Engineer: The target is the HTH-type transcriptional regulator BetI from Palleronia: MPKLGMQPIRRQALVNAAIAQVGVHGMDVTVAQIAKQAGVSTALAHHYFAGKADMFDHAMRHILREYGAAVRRELAGGGDRVQAIVAASFAPENFRSDIVAAWLTFYVQAHKSDTAARLLRIYQGRTRSNLRLGLRERGHPDPAGMAETLAALIDGVYLRAALSGRADPDAAIAQVMEVMR

The starting minibinder is: MSTKEEILEKMQKIYEQDSNDPGIAEFAYGGQEVDQIVEDLEDVMKEMGFSKEDVKEAAKEFKEWLKEERA

This is the structural model for those sequences.
């Protein structure tokens, strides 16, 4: 049993390391690599997680919570909901090469893992729902259709901008919002 | 079991699974009204391949169930 007081810190360090190491190694990442990045022994890493798949599950959950937090921060600014969802998607904490690589890995894992498929469905559903609500608030004539278009464009712009090394949040937001005009 | 009953059971199970998952419940349903949740689950059922008509019919009963569940 891990010692009192360090379990949440070490679990979170392993989750953060899993995200970072997935960005470097993709699906080839090992528990040993994640543990080394987190500064803990491999044995201790196995004490917190059942294995690599369990770490990926928690990494994806972490990414979704951070995305949700970014959405809440953008909405707290009192602005347009569509703008808020788009801005949250390209927030600096979400718009990094390791996060992009982790998402690519999770998309692949959704074909092989019921847990990954469920989390991806939840992400896609909530994003679609938020966009659709914002489009209704704007009076858009086809909120459902435009929500699908915006979601696809966000994914494409996000991925291409991050992978090209030309990640500019303001330019990405402007590019996506251009289809609203 | 009818197609409508199958859809209703799936909607209920998905909602219960996601709302009882402390790691994801806030992301999945935080701040959503009943109508938003029903619409989200309708989308999920359509993506599974159920017809719009069957989903819409099941969703009427799901909405009433959800109102009682959240009361």
């Amino acid at each position: 049993m891990p010692k009192l007081g360090m379990q949440p810190i070490r679990r979170q360090a392993l989750v953060n390391a899993a995200i970072a190491q997935v960005g470097v190694h993709g699906m080839d990442v090992t528990v040993a690599q994640i543990a080394k990045q987190a500064g803990v022994s491999t044995a201790l890493a196995h004490h917190y997680f059942a294995g690599k798949a369990d770490m990926f599950d928690h990494a994806m959950r972490h990414i979704l919570r951070e995305y949700g937090a970014a959405v809440r921060r953008e909405l707290a600014g009192g602005g347009d909901r569509v703008q808020a969802i788009v801005a949250a998607s390209f927030a600096p904490e979400n718009f990094r090469s390791d996060i992009v690589a982790a998402w690519l890995t999770f998309y692949v894992q959704a074909h092989k893992s019921d847990t990954a498929a469920r989390l991806l469905r939840i992400y896609q559903g909530r994003t679609r729902s938020n966009l659709r609500l914002g489009l209704r608030e704007r009076g858009h004539p086809d909120p459902a259709g435009m929500a699908e278009t915006l979601a696809a464009l966000i994914d494409g712009v996000y991925l291409r901008a991050a992978l090209s090394g030309r990640a500019d949040p303001d330019a990405a937001i402007a590019q996506v919002m251009e289809v609203m005009r | 079991m009818s197609t409508k009953e199958e859809i209703l059971e799936k909607m209920q199970k998905i909602y219960e699974q996601d709302s009882n998952d402390p790691g994801i419940a806030e992301f999945a349903y935080g701040g959503q009204e009943v109508d938003q949740i029903v619409e989200d689950l309708e989308d999920v059922m359509k993506e599974m391949g159920f017809s719009k008509e069957d989903v819409k019919e099941a969703a009427k009963e799901f909405k009433e169930w959800l109102k009682e569940e959240r009361a």

Analyst: None of these binders has been made or tested, so all structures and binding effects are predictions.

Engineer: How does Y29V look for binding?

Analyst: Promising: predicted binding improves. In binder helix 2, Y29 only grazes target R126, and valine makes no lasting contact. The benefit may be indirect, as binder A28 now meets target I122 and binder D40 meets target G125, though some other contacts lapse. This becomes the working design.

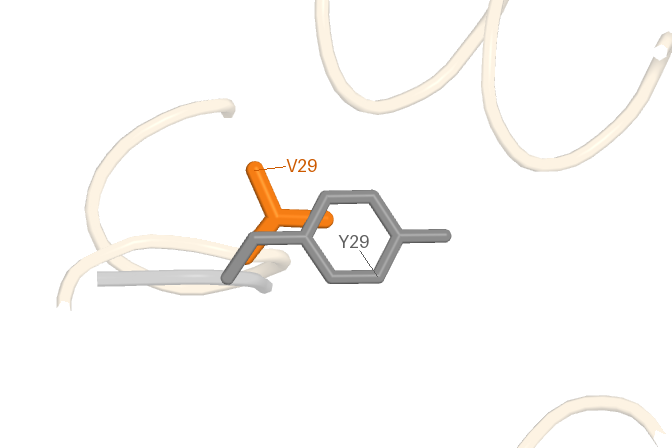
Binder mutation Y29V, with the old side chain gray and the new one orange; target residues, blue in other close-ups, are too distant to appear. In every panel, a dashed line is a polar contact in that particular model; only those that persist from model to model count as bonds in the text.

Engineer: What verdict would you give S19A+Q32M?

Analyst: Favourable; computed binding goes up. Position 19 in helix 1 stays off the interface. In the loop, Q32 hydrogen-bonds to target R126 and S129, while methionine just rests against R126. It may suit the arginine's hydrocarbon stem, but neither mutation can be credited alone. Both carry forward.

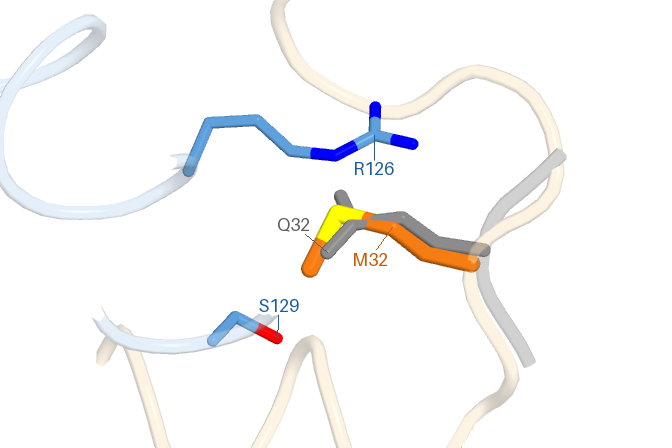
Q32M beside target R126 and S129.

Engineer: Is the F27E mutant going to bind worse?

Analyst: No, it is predicted to bind about equally. The ring of F27, in helix 2, nestles among target L64, Y67, G68, I122, Y123 and R126. Glutamate gives that up but lies against target R65 and forms a salt bridge with R72, which plausibly compensates. The working design keeps F27.

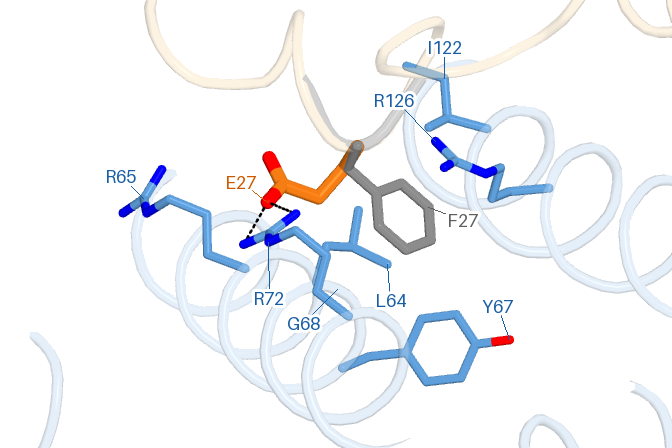
F27E with target L64, R65, Y67, R72, I122 and R126.

Engineer: Could D21N+F27V+E47L boost affinity?

Analyst: No, expected binding falls sharply. The mutations remove the charges that pair loop residue D21 with target R61 and R118, and helix 3 residue E47 with target R128, and they shrink F27. Any of these could matter, and the mutant has no reliable placement from which to read new contacts.

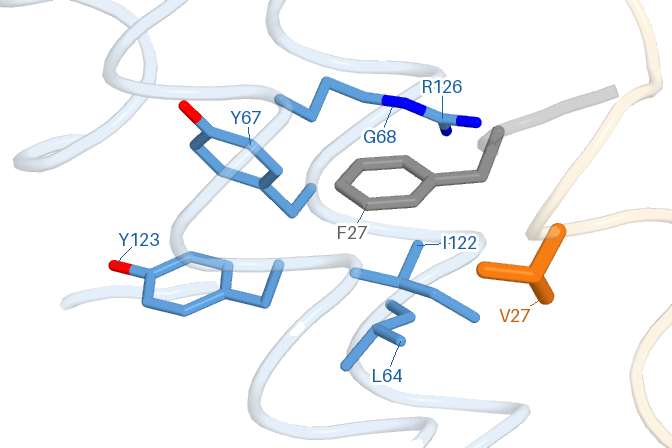
F27V with target L64, Y67, I122, Y123 and R126.

Engineer: How does I24M+A28G look?

Analyst: Poor; modelled binding deteriorates. Loop residue I24 sits against target L64 and I122, whereas methionine leaves I122 and touches R61, L64 and L119. Glycine removes the methyl that A28 lays on I122, and binder backbone hydrogen bonds to target R65 and R118 disappear. A looser fit around I122 may be the cost.

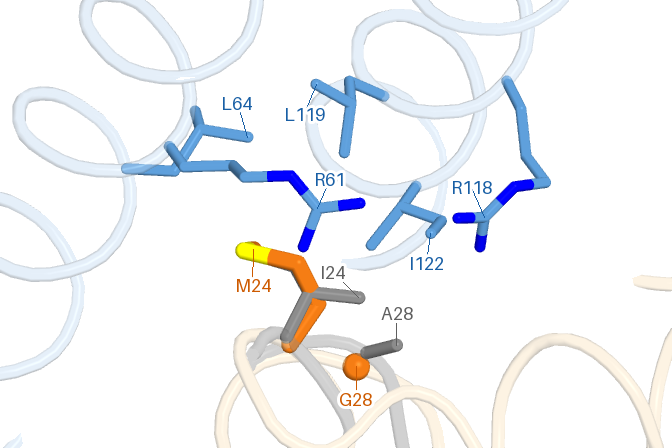
I24M+A28G near target R61, L64, L119 and I122.

Engineer: What is your verdict on I24E?

Analyst: Very unfavourable; predicted binding goes far down. Glutamate gains salt bridges to target R61 and R65 but abandons L64 and I122. Binder Q17 also loses target R118, and binder D43 comes close to the like charge of target E148. I infer that this spot needs hydrophobic contact more than extra charge pairs.

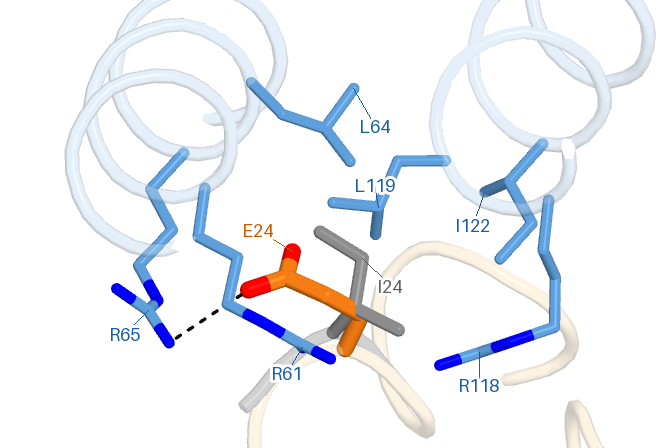
I24E with target R61, L64, R65 and I122.

Engineer: Will Q36M+D43S+V44A bind worse?

Analyst: Yes, far worse in the prediction. All three lie in helix 3. M36 trades a hydrogen bond to target S129 for contact with S129 and L133. S43 loses the aspartate's salt bridges to target R128 and R132, and A44 hardly reaches target R121, which valine leans on. The lost charge is a reasonable suspect, though it isn't isolated.

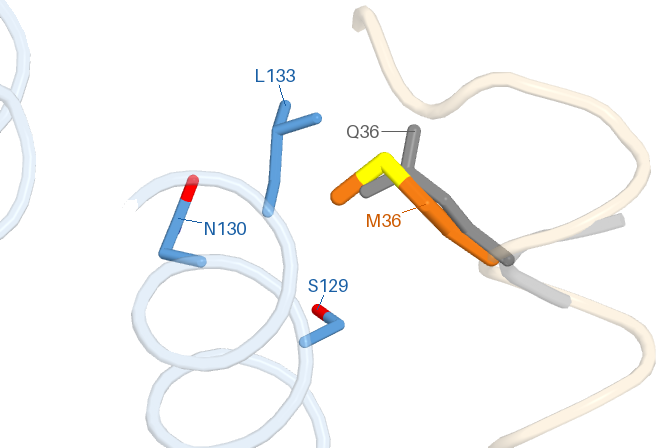
Q36M near target S129, N130 and L133.

Engineer: Could V29Y+E39A strengthen binding?

Analyst: No, it is predicted to reduce binding greatly. Tyrosine, like valine, only skims target R126, but restoring it undoes an earlier gain. In helix 3, alanine gives up E39's salt bridges to target R132 and R136. Both mutations may contribute.

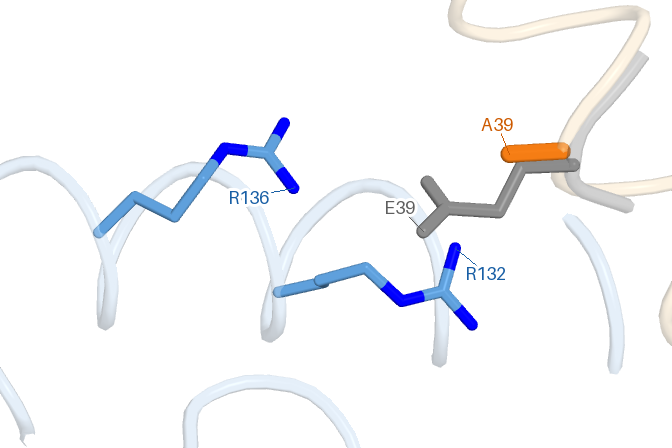
E39A with target R132 and R136.

Engineer: How does F27A+D43E look for binding?

Analyst: Very poor; computed binding drops steeply. A27 keeps target L64 and the backbone hydrogen bond to R126, but vacates the rest of the ring's site without the salt bridge glutamate offered there. The longer E43 pairs with target R132 but no longer R128. New hydrogen bonds from binder E26 and Q36 apparently don't make up the difference.

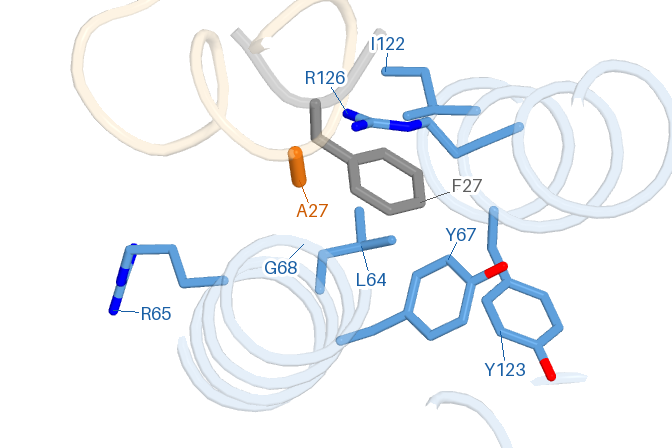
F27A with target L64, Y67, I122, Y123 and R126.

Engineer: What verdict would you give V44E?

Analyst: Unfavourable; predicted binding goes down. Glutamate keeps valine's contact with target R121 and adds a salt bridge to it, so the contacts don't explain the loss. One possibility is that shedding water from another carboxylate, beside binder D40, D43 and E47, costs more than the pairing returns.

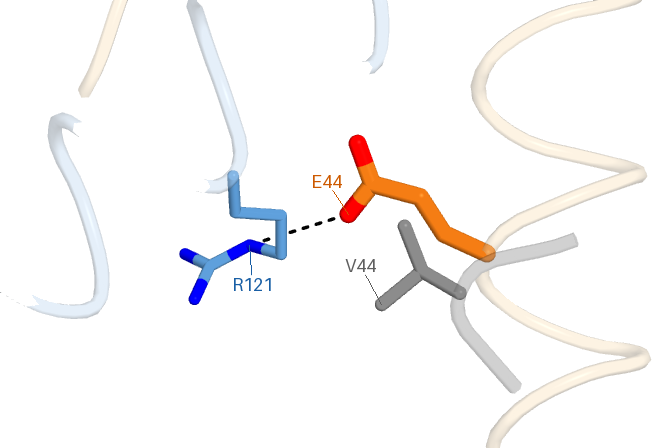
V44E beside target R121.

Engineer: Is G30Y+E39D going to bind worse?

Analyst: Yes, it is expected to. The backbone of loop residue G30 hydrogen-bonds to target R126. Tyrosine loses that bond, perhaps because the loop needs glycine's flexibility, and binder F27 loses its backbone bond to R126 too. The shorter D39 holds target R136 but lets go of R132. Either mutation could be responsible.

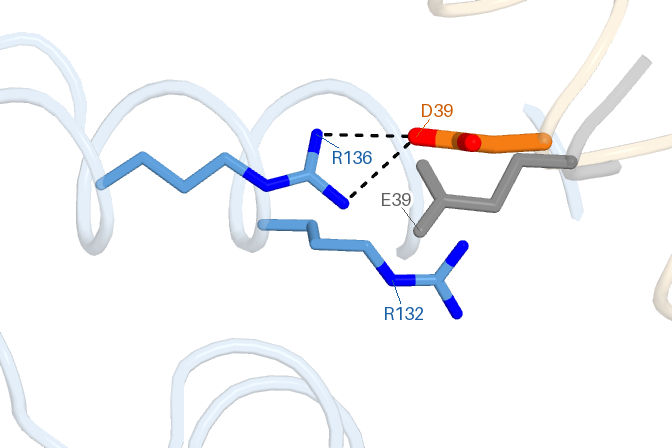
E39D with target R132 and R136.

Engineer: Could I24L+E26N+A28S improve affinity?

Analyst: No, it lowers the modelled affinity. Leucine touches target R61 and L64 but misses I122, and binder G23 loses its backbone bond to target R65. Position 26 stays peripheral, and S28 still meets I122. As with methionine, hydrophobicity at 24 may not be enough without isoleucine's shape, though both came with other mutations.

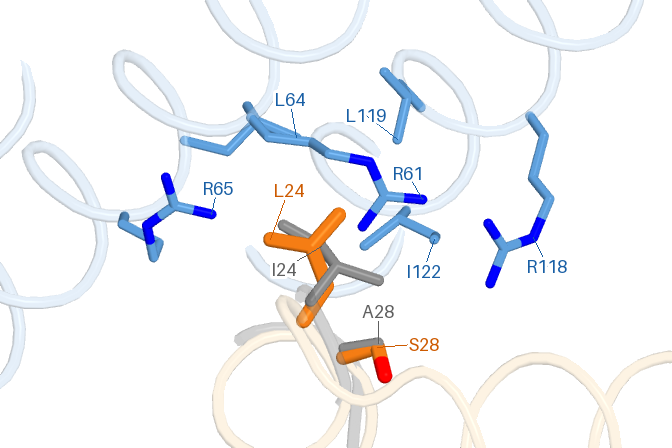
I24L+A28S near target R61, L64, R65 and I122.

Engineer: How does Q17Y+F27Y+D43A look?

Analyst: Very poor; modelled binding is much weaker. Y17 in helix 1 preserves glutamine's contacts with target R118, and Y27 preserves all of phenylalanine's. A43, however, loses the salt bridges to target R128 and R132. That is the clearest change, although the tyrosines could carry costs the contacts don't show.

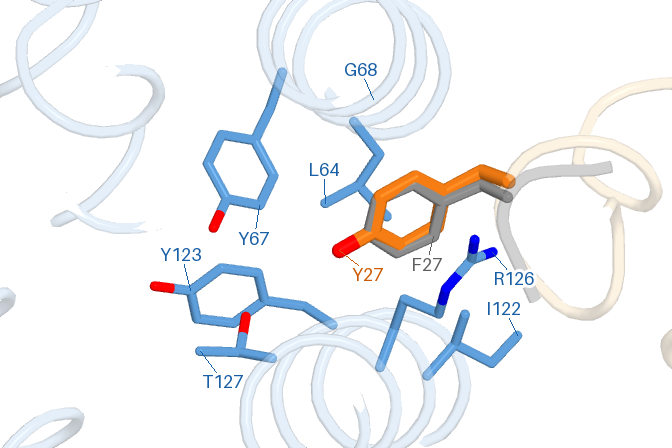
F27Y with target L64, Y67, I122, Y123 and R126.

Engineer: What is your verdict on Q17H+D40P+A59G?

Analyst: Favourable; predicted binding goes up. H17 keeps the backbone bond to target R118 and adds a side-chain hydrogen bond. P40 gives up aspartate's salt bridge to target R128 and lies against G125 and S129, whose small size may leave room for its ring. Binder Q36 now hydrogen-bonds to target N130 instead of S129, and binder D43 loses target R128. Position 59 in helix 4 stays off the interface. The credit can't be divided, and all three enter the working design.

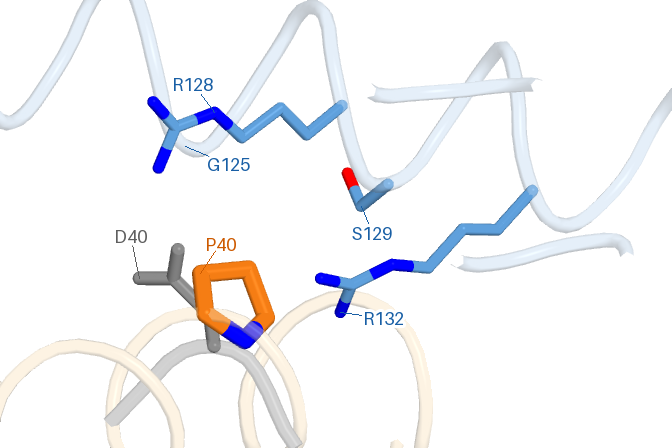
D40P with target G125, R128, S129 and R132.

Engineer: Will H17W+F27E+Q36N bind worse?

Analyst: Yes, much worse by prediction, with no dependable bound arrangement. Bulky tryptophan may not reproduce histidine's hydrogen bond to target R118, and the shorter asparagine may not reach target N130. F27E was tolerated alone in an earlier design, but losing the ring might matter more alongside these changes.

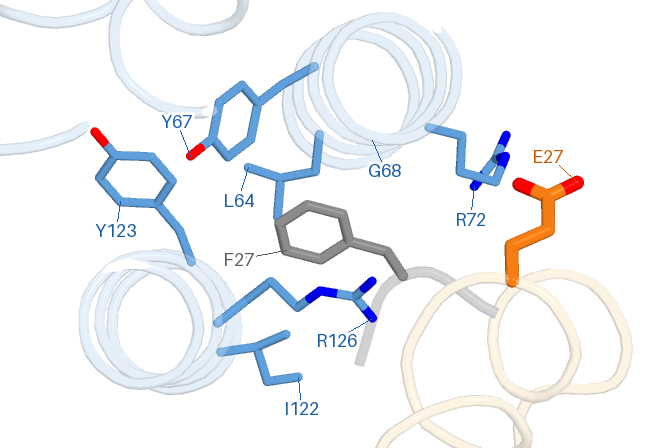
F27E laid onto the earlier design's pose, with target L64, Y67, R72, I122 and R126.

Engineer: Could H17R+D21G boost binding?

Analyst: No, it is expected to weaken binding severely. Arginine puts a positive charge where histidine engages target R118, and glycine removes the carboxylate linking target R61 and R118. Repulsion is a plausible cause, but the mutant's position on the target is too uncertain to confirm it.

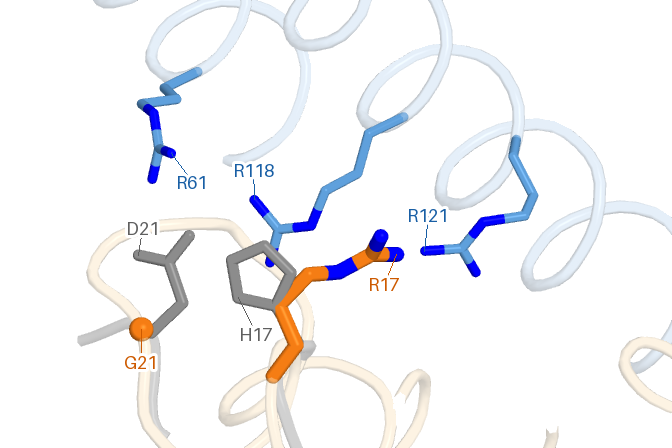
H17R+D21G laid onto the earlier design's pose, with target R61, R118 and R121.

Engineer: How does D18Q+D21Q look for binding?

Analyst: Very poor; computed binding collapses, again without a trustworthy placement. D18 in helix 1 forms salt bridges with target R118 and R121 and touches I122, while D21 pairs with R61 and R118. Glutamines can hydrogen-bond but are neutral, which suggests that this arginine cluster needs negative charge.

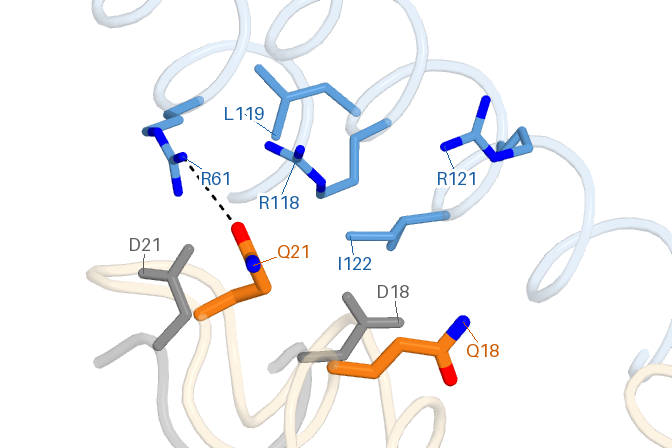
D18Q+D21Q with target R61, R118, R121 and I122.

Engineer: What verdict would you give D18T+E47Y?

Analyst: Very unfavourable; predicted binding goes far down. T18 only brushes target R118 and I122, with its salt bridges gone, and Y47 finds nothing to replace glutamate's pairing with target R128. Binder E26 gains a salt bridge to target R72, but that apparently can't offset the two lost acids.

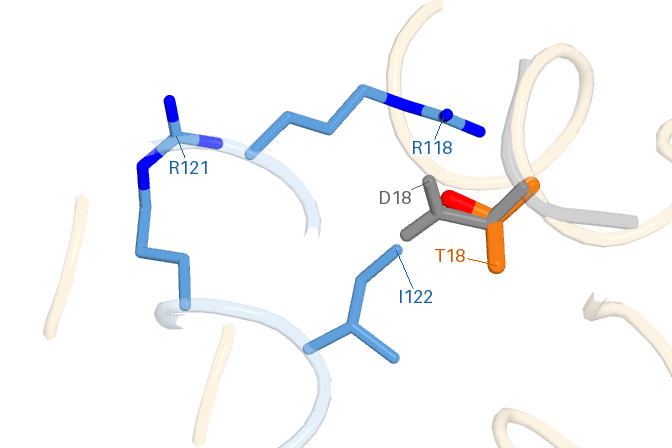
D18T with target R118, R121 and I122.

Engineer: Which design is best overall?

Analyst: The working design, carrying Q17H+S19A+Y29V+Q32M+D40P+A59G, is predicted to bind far better than the start, with a confidently modelled interface. Its sequence is: MSTKEEILEKMQKIYEHDANDPGIAEFAVGGMEVDQIVEPLEDVMKEMGFSKEDVKEAGKEFKEWLKEERA

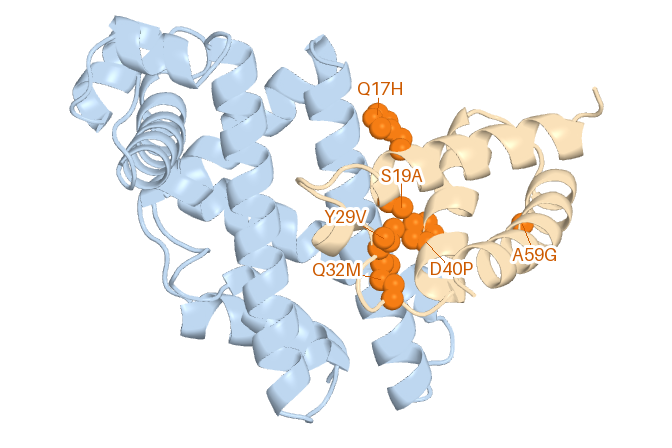
The final complex, with the target pale blue, the binder pale orange and side chains that differ from the start as orange spheres.

Engineer: So what does this target want from a binder?

Analyst: The predictions favour well-placed acids around a hydrophobic centre. Binder D18 and D21 meet target R61, R118 and R121, while binder E39, D43 and E47 meet target R136, R132 and R128, respectively. Every mutant altering one of these acids fares worse in the models, even with aspartate and glutamate interchanged, though each also carries other mutations.

At the centre, the predictions favour isoleucine at binder position 24, against target L64 and I122. F27 fills the neighbouring site, although glutamate alone does about as well there, probably by reaching target R72. They also favour valine at 29 and 44, and keeping G30, whose backbone bonds to target R126. H17, M32 and P40 belong to improved combinations, without individual proof.

Avoid stripping the acids and, more tentatively, placing positive charge beside target R118. Don't assume that an extra salt bridge helps, either: glutamate at binder position 24 or 44 gains charge pairing and still lowers predicted binding.